Student: The target is a response regulator receiver domain protein from Hoeflea, with this sequence: MHHQTGSILVLEDQPLIALDLEELLSGAGFDNLTLLSSCAEAESWLKSNRPDAAILDINLRDGECTEVAHILAARSIPFIIHSGNLKAEADSVFLRGTWIAKPAQPHALLTALHISLAASEAARSD
The binder to be improved is a nanobody, and it starts as: DVQLQESGGGLVQAGGSLRLSCAASGSILSFNNLGWWRQAPGKEREFVARILNGVDTVLADSVKGRFTISIDSAENTLALQMNRLKPEDTAVYYCFAIINDVYWGQGTQVTVSS

The predicted pose of the binder on its target:
Amino acid sequence: MHHQTGSILVLEDQPLIALDLEELLSGAGFDNLTLLSSCAEAESWLKSNRPDAAILDINLRDGECTEVAHILAARSIPFIIHSGNLKAEADSVFLRGTWIAKPAQPHALLTALHISLAASEAARSD
Amino acid sequence: DVQLQESGGGLVQAGGSLRLSCAASGSILSFNNLGWWRQAPGKEREFVARILNGVDTVLADSVKGRFTISIDSAENTLALQMNRLKPEDTAVYYCFAIINDVYWGQGTQVTVSS
Repeated sequence: MHHQTGSILVLEDQPLIALDLEELLSGAGFDNLTLLSSCAEAESWLKSNRPDAAILDINLRDGECTEVAHILAARSIPFIIHSGNLKAEADSVFLRGTWIAKPAQPHALLTALHISLAASEAARSD
Repeated sequence: DVQLQESGGGLVQAGGSLRLSCAASGSILSFNNLGWWRQAPGKEREFVARILNGVDTVLADSVKGRFTISIDSAENTLALQMNRLKPEDTAVYYCFAIINDVYWGQGTQVTVSS
């Protein structure tokens, strides 16, 4: 198992799903995880923190987290949308993320995360 | 189920060009995230390029200015135009597509001789 050095923000309000994501990511070597359960928490956390990537459920109890997606996109932080339902009328900012629908195969989510991190590293190079 | 098939690889002299294509069994425009990875002998797979929602492109630093990624909707293919090839570009090139899962092609060999 290779140790991963990236910080990952996970936004998920269903406790069993959040636990599954934490176990998956930790088992893959991601030791720097921030798990939050509301759009408001994520917005507040992002004021002082920068993750290397995020995994978002965009339909939380306190809304669609459209502002979280805007913050991430504006800061060029890659994000995966891990949601059970993507509405046709959803804000176009969500097109700036990689879509993996629930339920996801564990390996697919990890692979999408690795691709997103690699693409972000490439984008930051001159 | 999604199937991807690469073509266009081969042997080329340094400084030459190749164009890789990746054909998809479904509509190429339905994929949120499309791209290319490569694996040189004895090395881990490395990111080459991706295009997000048909418009947002990123290329690895090692290929910027030499490679171009694009979608050919008429042919239903993802393309990688590779110019000014170097021996260090020698690798098996894999296309990938993401929608609800991550799909990979079988790979196509590119060999750049000095």
Which part of the target does it face?

Tutor: A mostly greasy patch with polar edges. Helical residues A108, T111, A112, I115, A118, A119, A122 and A123 give a surface of small side chains. Beside them run T98, W99, I100 and A101 on a strand, with L95, R96 and G97 close by. Every structure and every outcome here is computed; nothing has been measured at the bench. Residues are counted straight along each chain, not by an antibody scheme.

Student: And how does the starting nanobody sit on that patch?

Tutor: In the model, N32 and N33 in CDR1 hydrogen-bond around T98 and W99, while N53 in CDR2 does so at L95. L52 packs on R96, and V58 on the alanines A119, A122 and A123. From the framework, W37 and F47 cover I115, A118, A119 and A122. In CDR3, F96 meets I115, I98 meets T98 and A112, N100 meets A101, and V102 meets A108 and T111. Each design is compared with the incumbent, the best so far.

Student: Take V58L/N100F first. One mutation lengthens a greasy CDR2 side chain, the other puts an aromatic ring in CDR3. What happens?

Tutor: It scores level with the incumbent, so the start stays. L58 still packs on A119 and A123 but loses A122, and F100 touches only A101, as N100 did. Swapping one greasy side chain for another probably changes little at 58, and the ring at 100 finds no new partner.

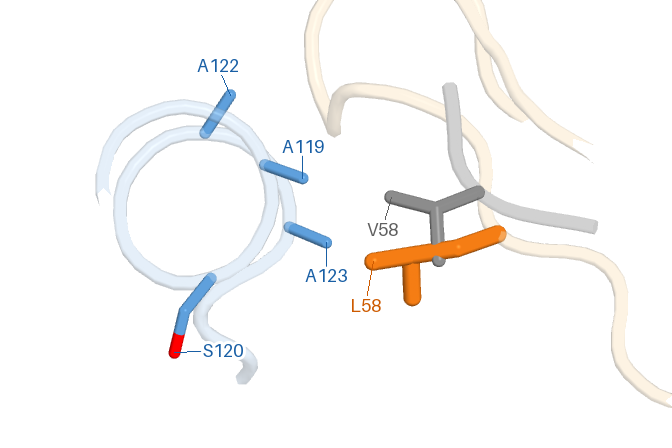
V58L in close-up, with the old side chain gray, the new one orange and target residues A119, S120, A122 and A123 blue. The close-ups each come from a single predicted structure, whose polar contacts are dashed; the text follows the consensus of the predictions, so the two can differ.

Student: Next is N32W/I98K: a large aromatic in CDR1 and a positive charge in CDR3. How does that compare?

Tutor: It scores far below the incumbent and is dropped. N32 had hydrogen-bonded to the backbone of G97 and W99, and I98 had packed on T98 and A112. With both changed, the model finds no placement it trusts. A charge facing greasy surface is a likely problem, but the pair can't be separated.

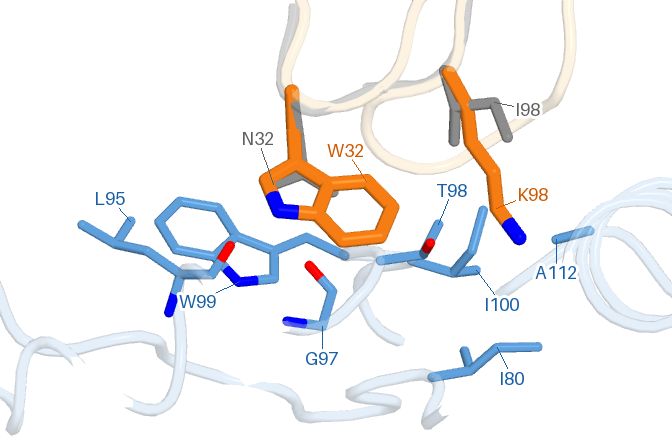
N32W and I98K laid onto the earlier design's pose, near target residues I80, L95, G97, T98, W99, I100 and A112.

Student: What about N100K/V102K, two lysines in CDR3?

Tutor: This design also scores far below, and the start remains the incumbent. N100 had packed on A101, and V102 on A108 and T111. Again no reliable pose comes back. Two added charges beside mostly nonpolar residues probably pay a heavy price for leaving water, though the blame can't be divided between them.

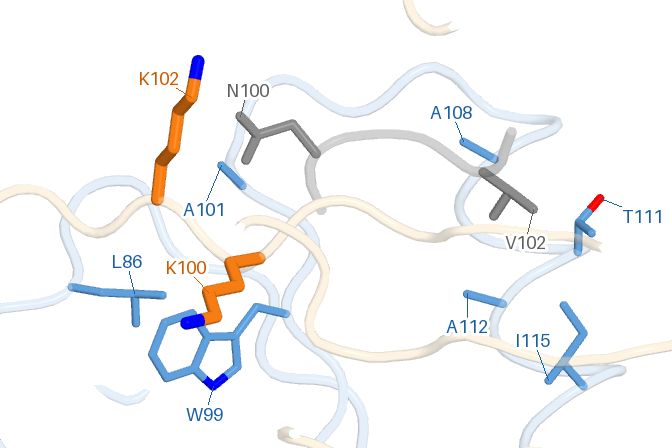
N100K and V102K laid onto the earlier design's pose, near target residues L86, W99, A101, A108, T111, A112 and I115.

Student: L59W enlarges a CDR2 side chain next to V58. Does the extra size matter?

Tutor: Hardly: it scores about the same as the incumbent and isn't carried forward. L59 only grazes A122, and W59 only grazes A122 and A123. D61 gains a backbone-to-backbone hydrogen bond with A122, without a visible benefit. Position 59 seems to lie too far out for its size to count.

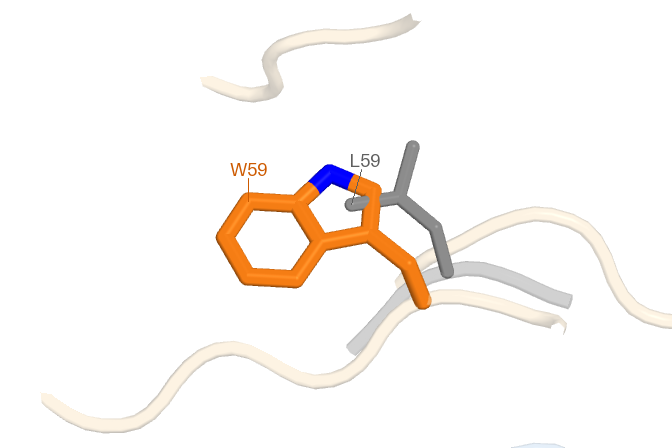
L59W in close-up, old side chain gray and new one orange, with no target residue close enough to be drawn.

Student: Then L52H/I98H, which places histidine in both CDR2 and CDR3?

Tutor: It falls far below the incumbent, which stands. L52 had packed on R96, and I98 on T98 and A112; the pair of histidines leaves no dependable pose. Histidine is more polar than either residue it replaces, which probably suits these packed spots badly. Which one does more harm is unknown.

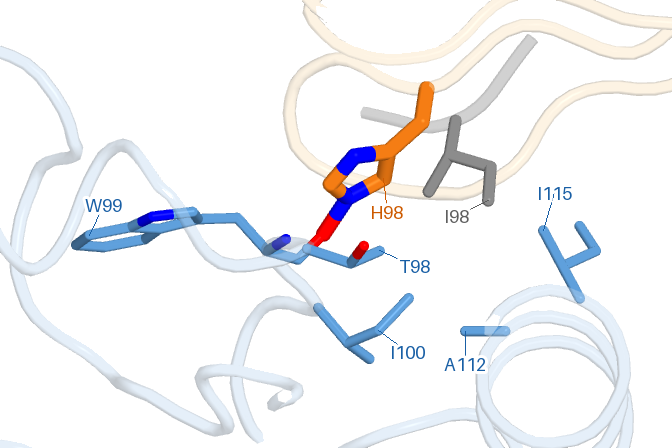
I98H in close-up, with target residues T98, W99, I100, A112 and I115.

Student: N32H changes the CDR1 asparagine alone. Can histidine take over its role?

Tutor: Not according to the prediction: the design scores below the incumbent and is set aside. N32 hydrogen-bonds to the backbone of G97 and W99 and packs on T98 and W99, whereas H32 merely brushes L95. Its neighbor N33 also loses its hydrogen bond to T98. The lost polar contacts are a reasonable explanation.

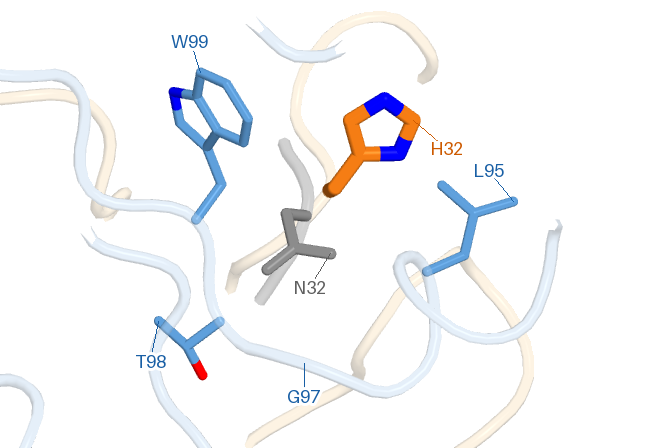
N32H in close-up, with target residues L95, G97, T98 and W99.

Student: I99N swaps a greasy CDR3 residue for a polar one. What does that do?

Tutor: It scores above the incumbent and becomes the new one, so N99 is carried forward. The contacts don't show why: both I99 and N99 only skim W99 and I100, and N32 even loses its hydrogen bond to the backbone of G97. Perhaps a polar side chain is simply more at ease in a spot with so little packing.

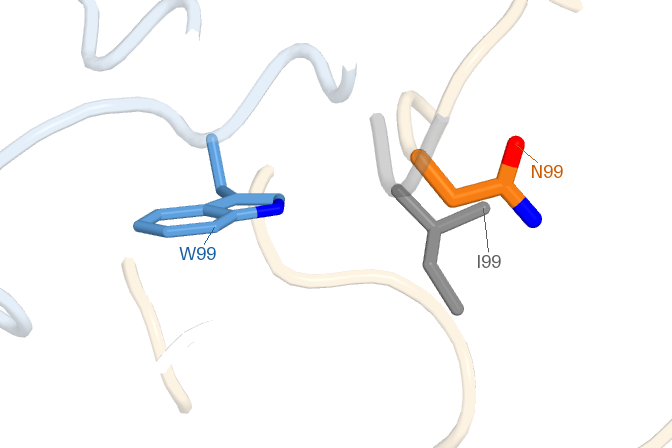
I99N in close-up, with target residue W99.

Student: With N99 in place, L52R/N99L adds a charge in CDR2 and makes 99 greasy again. Is that a gain?

Tutor: No, it scores below the incumbent, so L52 and N99 stay. R52 does gain a hydrogen bond to the backbone of R96 and packs on that residue, while L99 still makes only light contact. Setting a positive arginine against the target's own R96 may cost more than the new bond returns, but the return to a greasy 99 could contribute too.

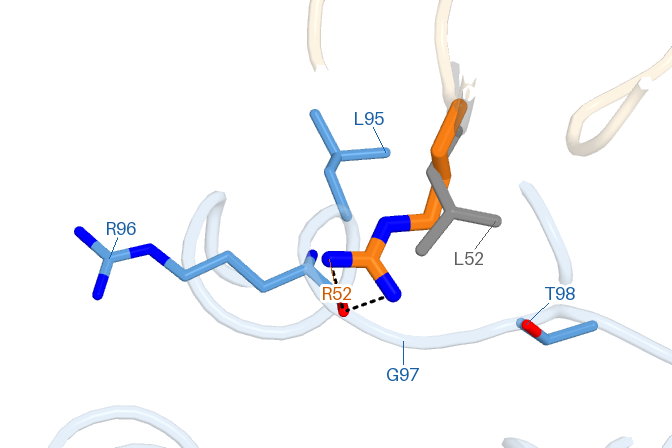
L52R in close-up, with target residues L95, R96, G97 and T98.

Student: F96Y adds just a hydroxyl to the first ring of CDR3. Is that enough to register?

Tutor: It is, and the design scores above the incumbent, so Y96 is carried forward beside N99. Y96 packs on I115 just as F96 did, and no new hydrogen bond to the target appears. The contacts therefore leave the gain unexplained; all they show is that the ring keeps its place.

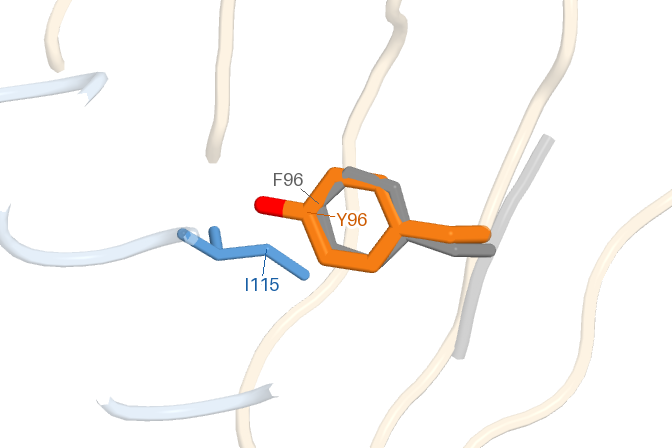
F96Y in close-up, with target residue I115.

Student: D101S removes a negative charge from CDR3. Does the binder miss it?

Tutor: Apparently not: the design ties with the incumbent, which keeps D101. The aspartate packs on Q105 and hydrogen-bonds to H107, while S101 only grazes Q105 and A108. Losing that bond with no change in rank suggests it adds little to the predicted binding.

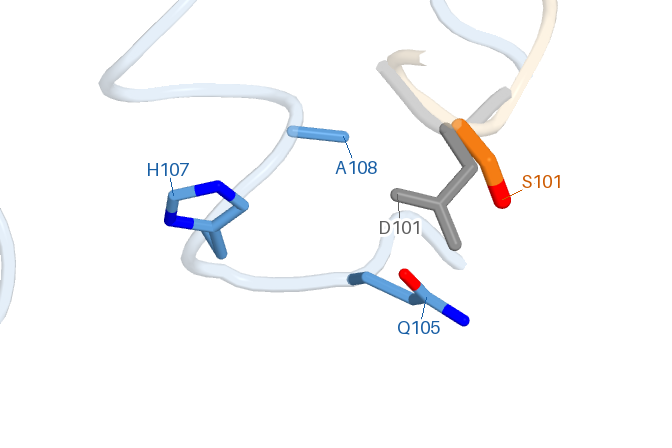
D101S in close-up, with target residues Q105, H107 and A108.

Student: V58Y puts a much bigger side chain over the alanines. Do they welcome it?

Tutor: The design scores far below the incumbent, so V58 stays. Oddly, the listed contacts look richer: Y58 packs on A119 and A123 and hydrogen-bonds to the backbone of A123. They don't explain the drop. Tyrosine may be too bulky for this spot, given that leucine was tolerated there alongside N100F.

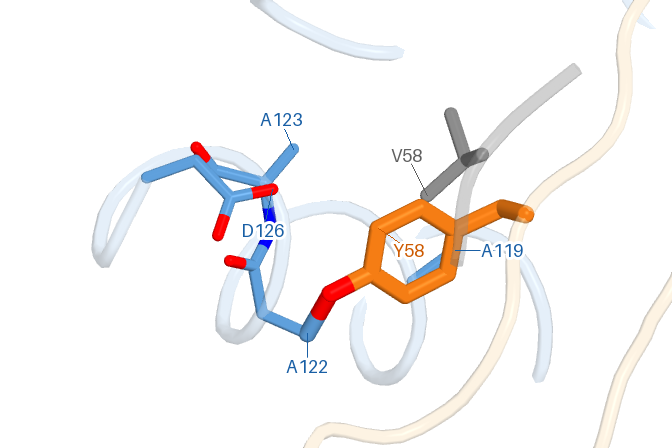
V58Y in close-up, with target residues A119, A122, A123 and D126.

Student: Now N53S/N100W: a shorter polar residue in CDR2 and a large aromatic in CDR3. Where does it land?

Tutor: It scores above the incumbent, and both mutations are carried forward. S53 keeps the hydrogen bond to the backbone of L95 but gives up those to K87 and the backbone of G97. N100 had barely met the target; W100 packs on S83, N85, L86, W99, I100 and A101, with backbone-to-backbone hydrogen bonds to W99 and A101. That broad greasy contact is the likelier source of the gain, though the two were never tested apart.

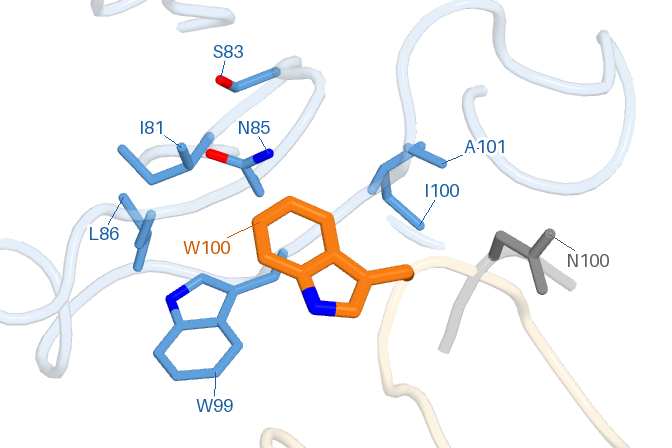
N100W in close-up, with target residues I81, S83, N85, L86, W99, I100 and A101.

Student: S53L/V102F makes both CDR2 and CDR3 greasier. Does more grease help again?

Tutor: Here it scores far below the incumbent, and S53 and V102 are kept. L53 still packs on L95 but can't make the serine's hydrogen bond. F102 adds I115 to A108 and T111, yet N32, W37 and V58 each lose a contact elsewhere. The larger side chains may disturb their surroundings, and the pair can't be untangled.

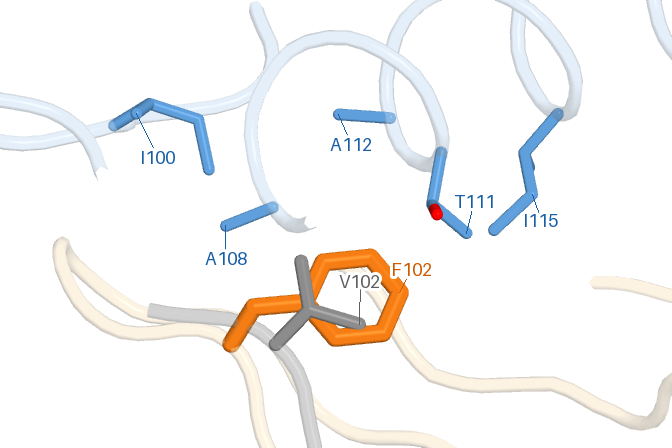
V102F in close-up, with target residues I100, A108, T111, A112 and I115.

Student: N33I replaces the second CDR1 asparagine with a greasy residue. Can the design absorb that?

Tutor: It scores far below the incumbent, so N33 stays. The asparagine hydrogen-bonds to T98, and isoleucine's side chain can't. With I33 the model no longer offers a trustworthy pose, so losing that polar partner is a plausible cause.

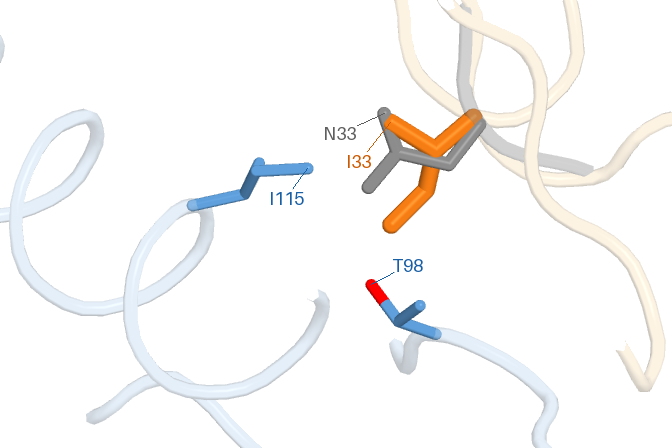
N33I laid onto the earlier design's pose, near target residues T98 and I115.

Student: L59I returns to position 59 with a side chain of similar size. Any difference?

Tutor: None to speak of; it draws level with the incumbent, and L59 is kept. Both residues just graze A122. Like tryptophan earlier, isoleucine suggests that this position has little say in the interface.

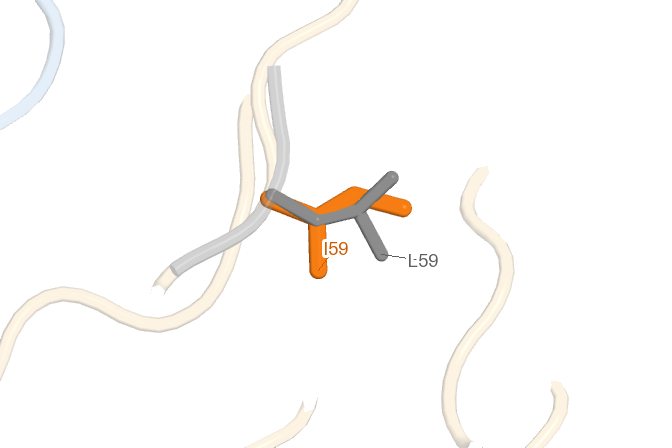
L59I in close-up, with no target residue close enough to be drawn.

Student: N32V tries a small greasy residue in CDR1. Is packing enough there?

Tutor: It seems not, since the design scores far below the incumbent and N32 remains. V32 still packs on W99, but the hydrogen bonds to the backbone of G97 and W99 are gone, as is the packing on T98. Valine's side chain can't hydrogen-bond, which probably leaves those backbone groups unsatisfied.

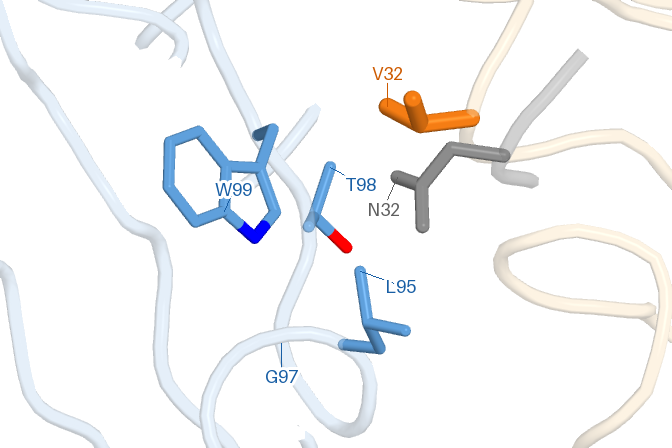
N32V in close-up, with target residues L95, G97, T98 and W99.

Student: L52M trades one greasy CDR2 side chain for a more flexible one. Is it an even swap?

Tutor: Not quite: it scores below the incumbent, and L52 is kept. L52 packs on R96, whereas M52 packs on G97. Nearby, N32 loses its packing on T98 and S53 its packing on L95. Methionine's floppier chain may hold this corner less firmly.

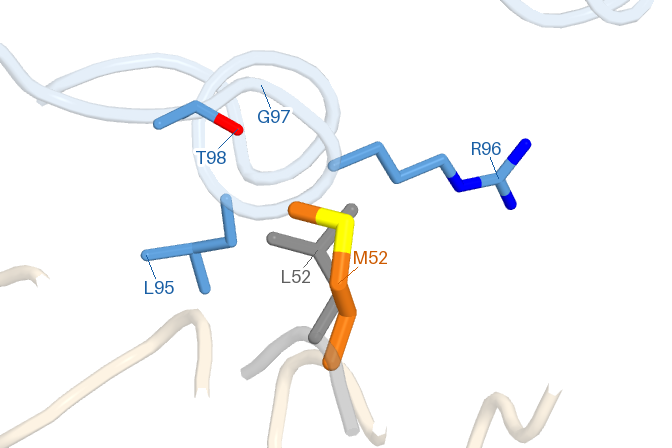
L52M in close-up, with target residues L95, R96, G97 and T98.

Student: D101E keeps the negative charge but lengthens its arm. Does reach matter?

Tutor: No, the design matches the incumbent, which stays unchanged. D101 now touches W99 and A108 only lightly, and E101 does the same with A101. As with serine, little contact is at stake, so little seems to change.

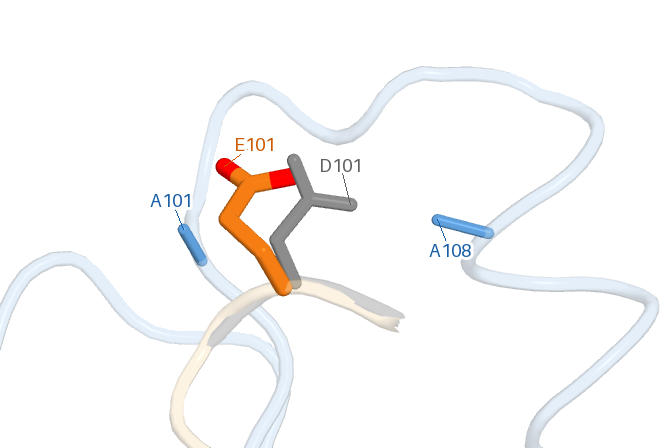
D101E in close-up, with target residues A101 and A108.

Student: And R50P, which puts a proline in CDR2?

Tutor: It scores far below the incumbent, so R50 is kept. R50 packs on A119; P50 packs on I115 instead, and the whole binder shifts. W37 loses I115 and A118, and F47 trades A119 for I115. Proline's rigidity may reshape the loop, which would fit the shift.

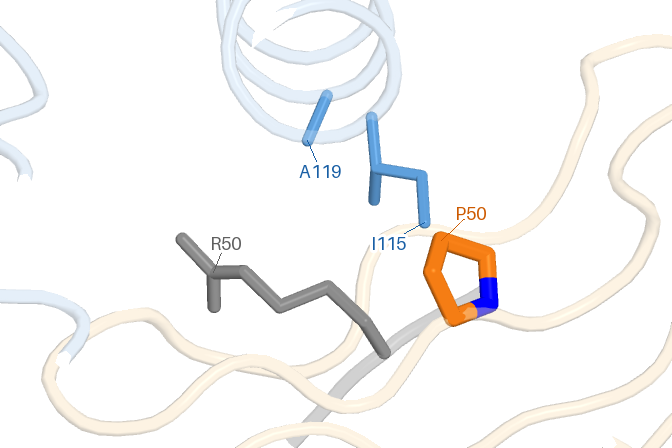
R50P in close-up, with target residues I115 and A119.

Student: So which design finishes best?

Tutor: The incumbent carrying F96Y, I99N, N53S and N100W, which is predicted to score far above the start: DVQLQESGGGLVQAGGSLRLSCAASGSILSFNNLGWWRQAPGKEREFVARILSGVDTVLADSVKGRFTISIDSAENTLALQMNRLKPEDTAVYYCYAINWDVYWGQGTQVTVSS

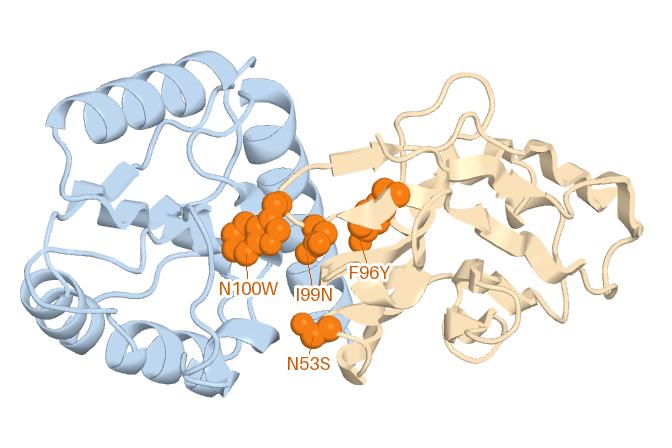
The whole final complex, with the target pale blue, the binder pale orange and the side chains that differ from the start as orange spheres.

Student: What does this target want from a binder, then?

Tutor: The predictions favor polar side chains in CDR1. N32 serves the backbone of G97 and W99, and N33 serves T98; histidine or valine at 32 and isoleucine at 33 all score below. At 53, a small polar residue that reaches the backbone of L95 looks suitable, while leucine there failed only in company with V102F.

Over the alanine-rich helical surface, they favor a modest greasy side chain at 58, with tyrosine a poor choice, and W37 and F47 held in place by an unaltered R50. Leucine suits 52 better than methionine, and the histidine and arginine tried there, each with a partner, did no better.

In CDR3, an aromatic at 96 against I115 works, with tyrosine ahead of phenylalanine. Tryptophan at 100 is the likely anchor across W99, I100 and A101, though it arrived together with N53S, and phenylalanine there brought no gain alongside V58L. Greasy residues at 98 and 102 fit their surroundings, and the lysines and histidine tried there all came in failing pairs. Asparagine is favored at 99, where contact is light. Positions 59 and 101 tolerate change and offer little to gain.

What to avoid, on these predictions, is charge pointed at the greasy patch, loss of the CDR1 hydrogen bonds, proline at 50, and the assumption that a bigger side chain or a longer contact list means tighter binding.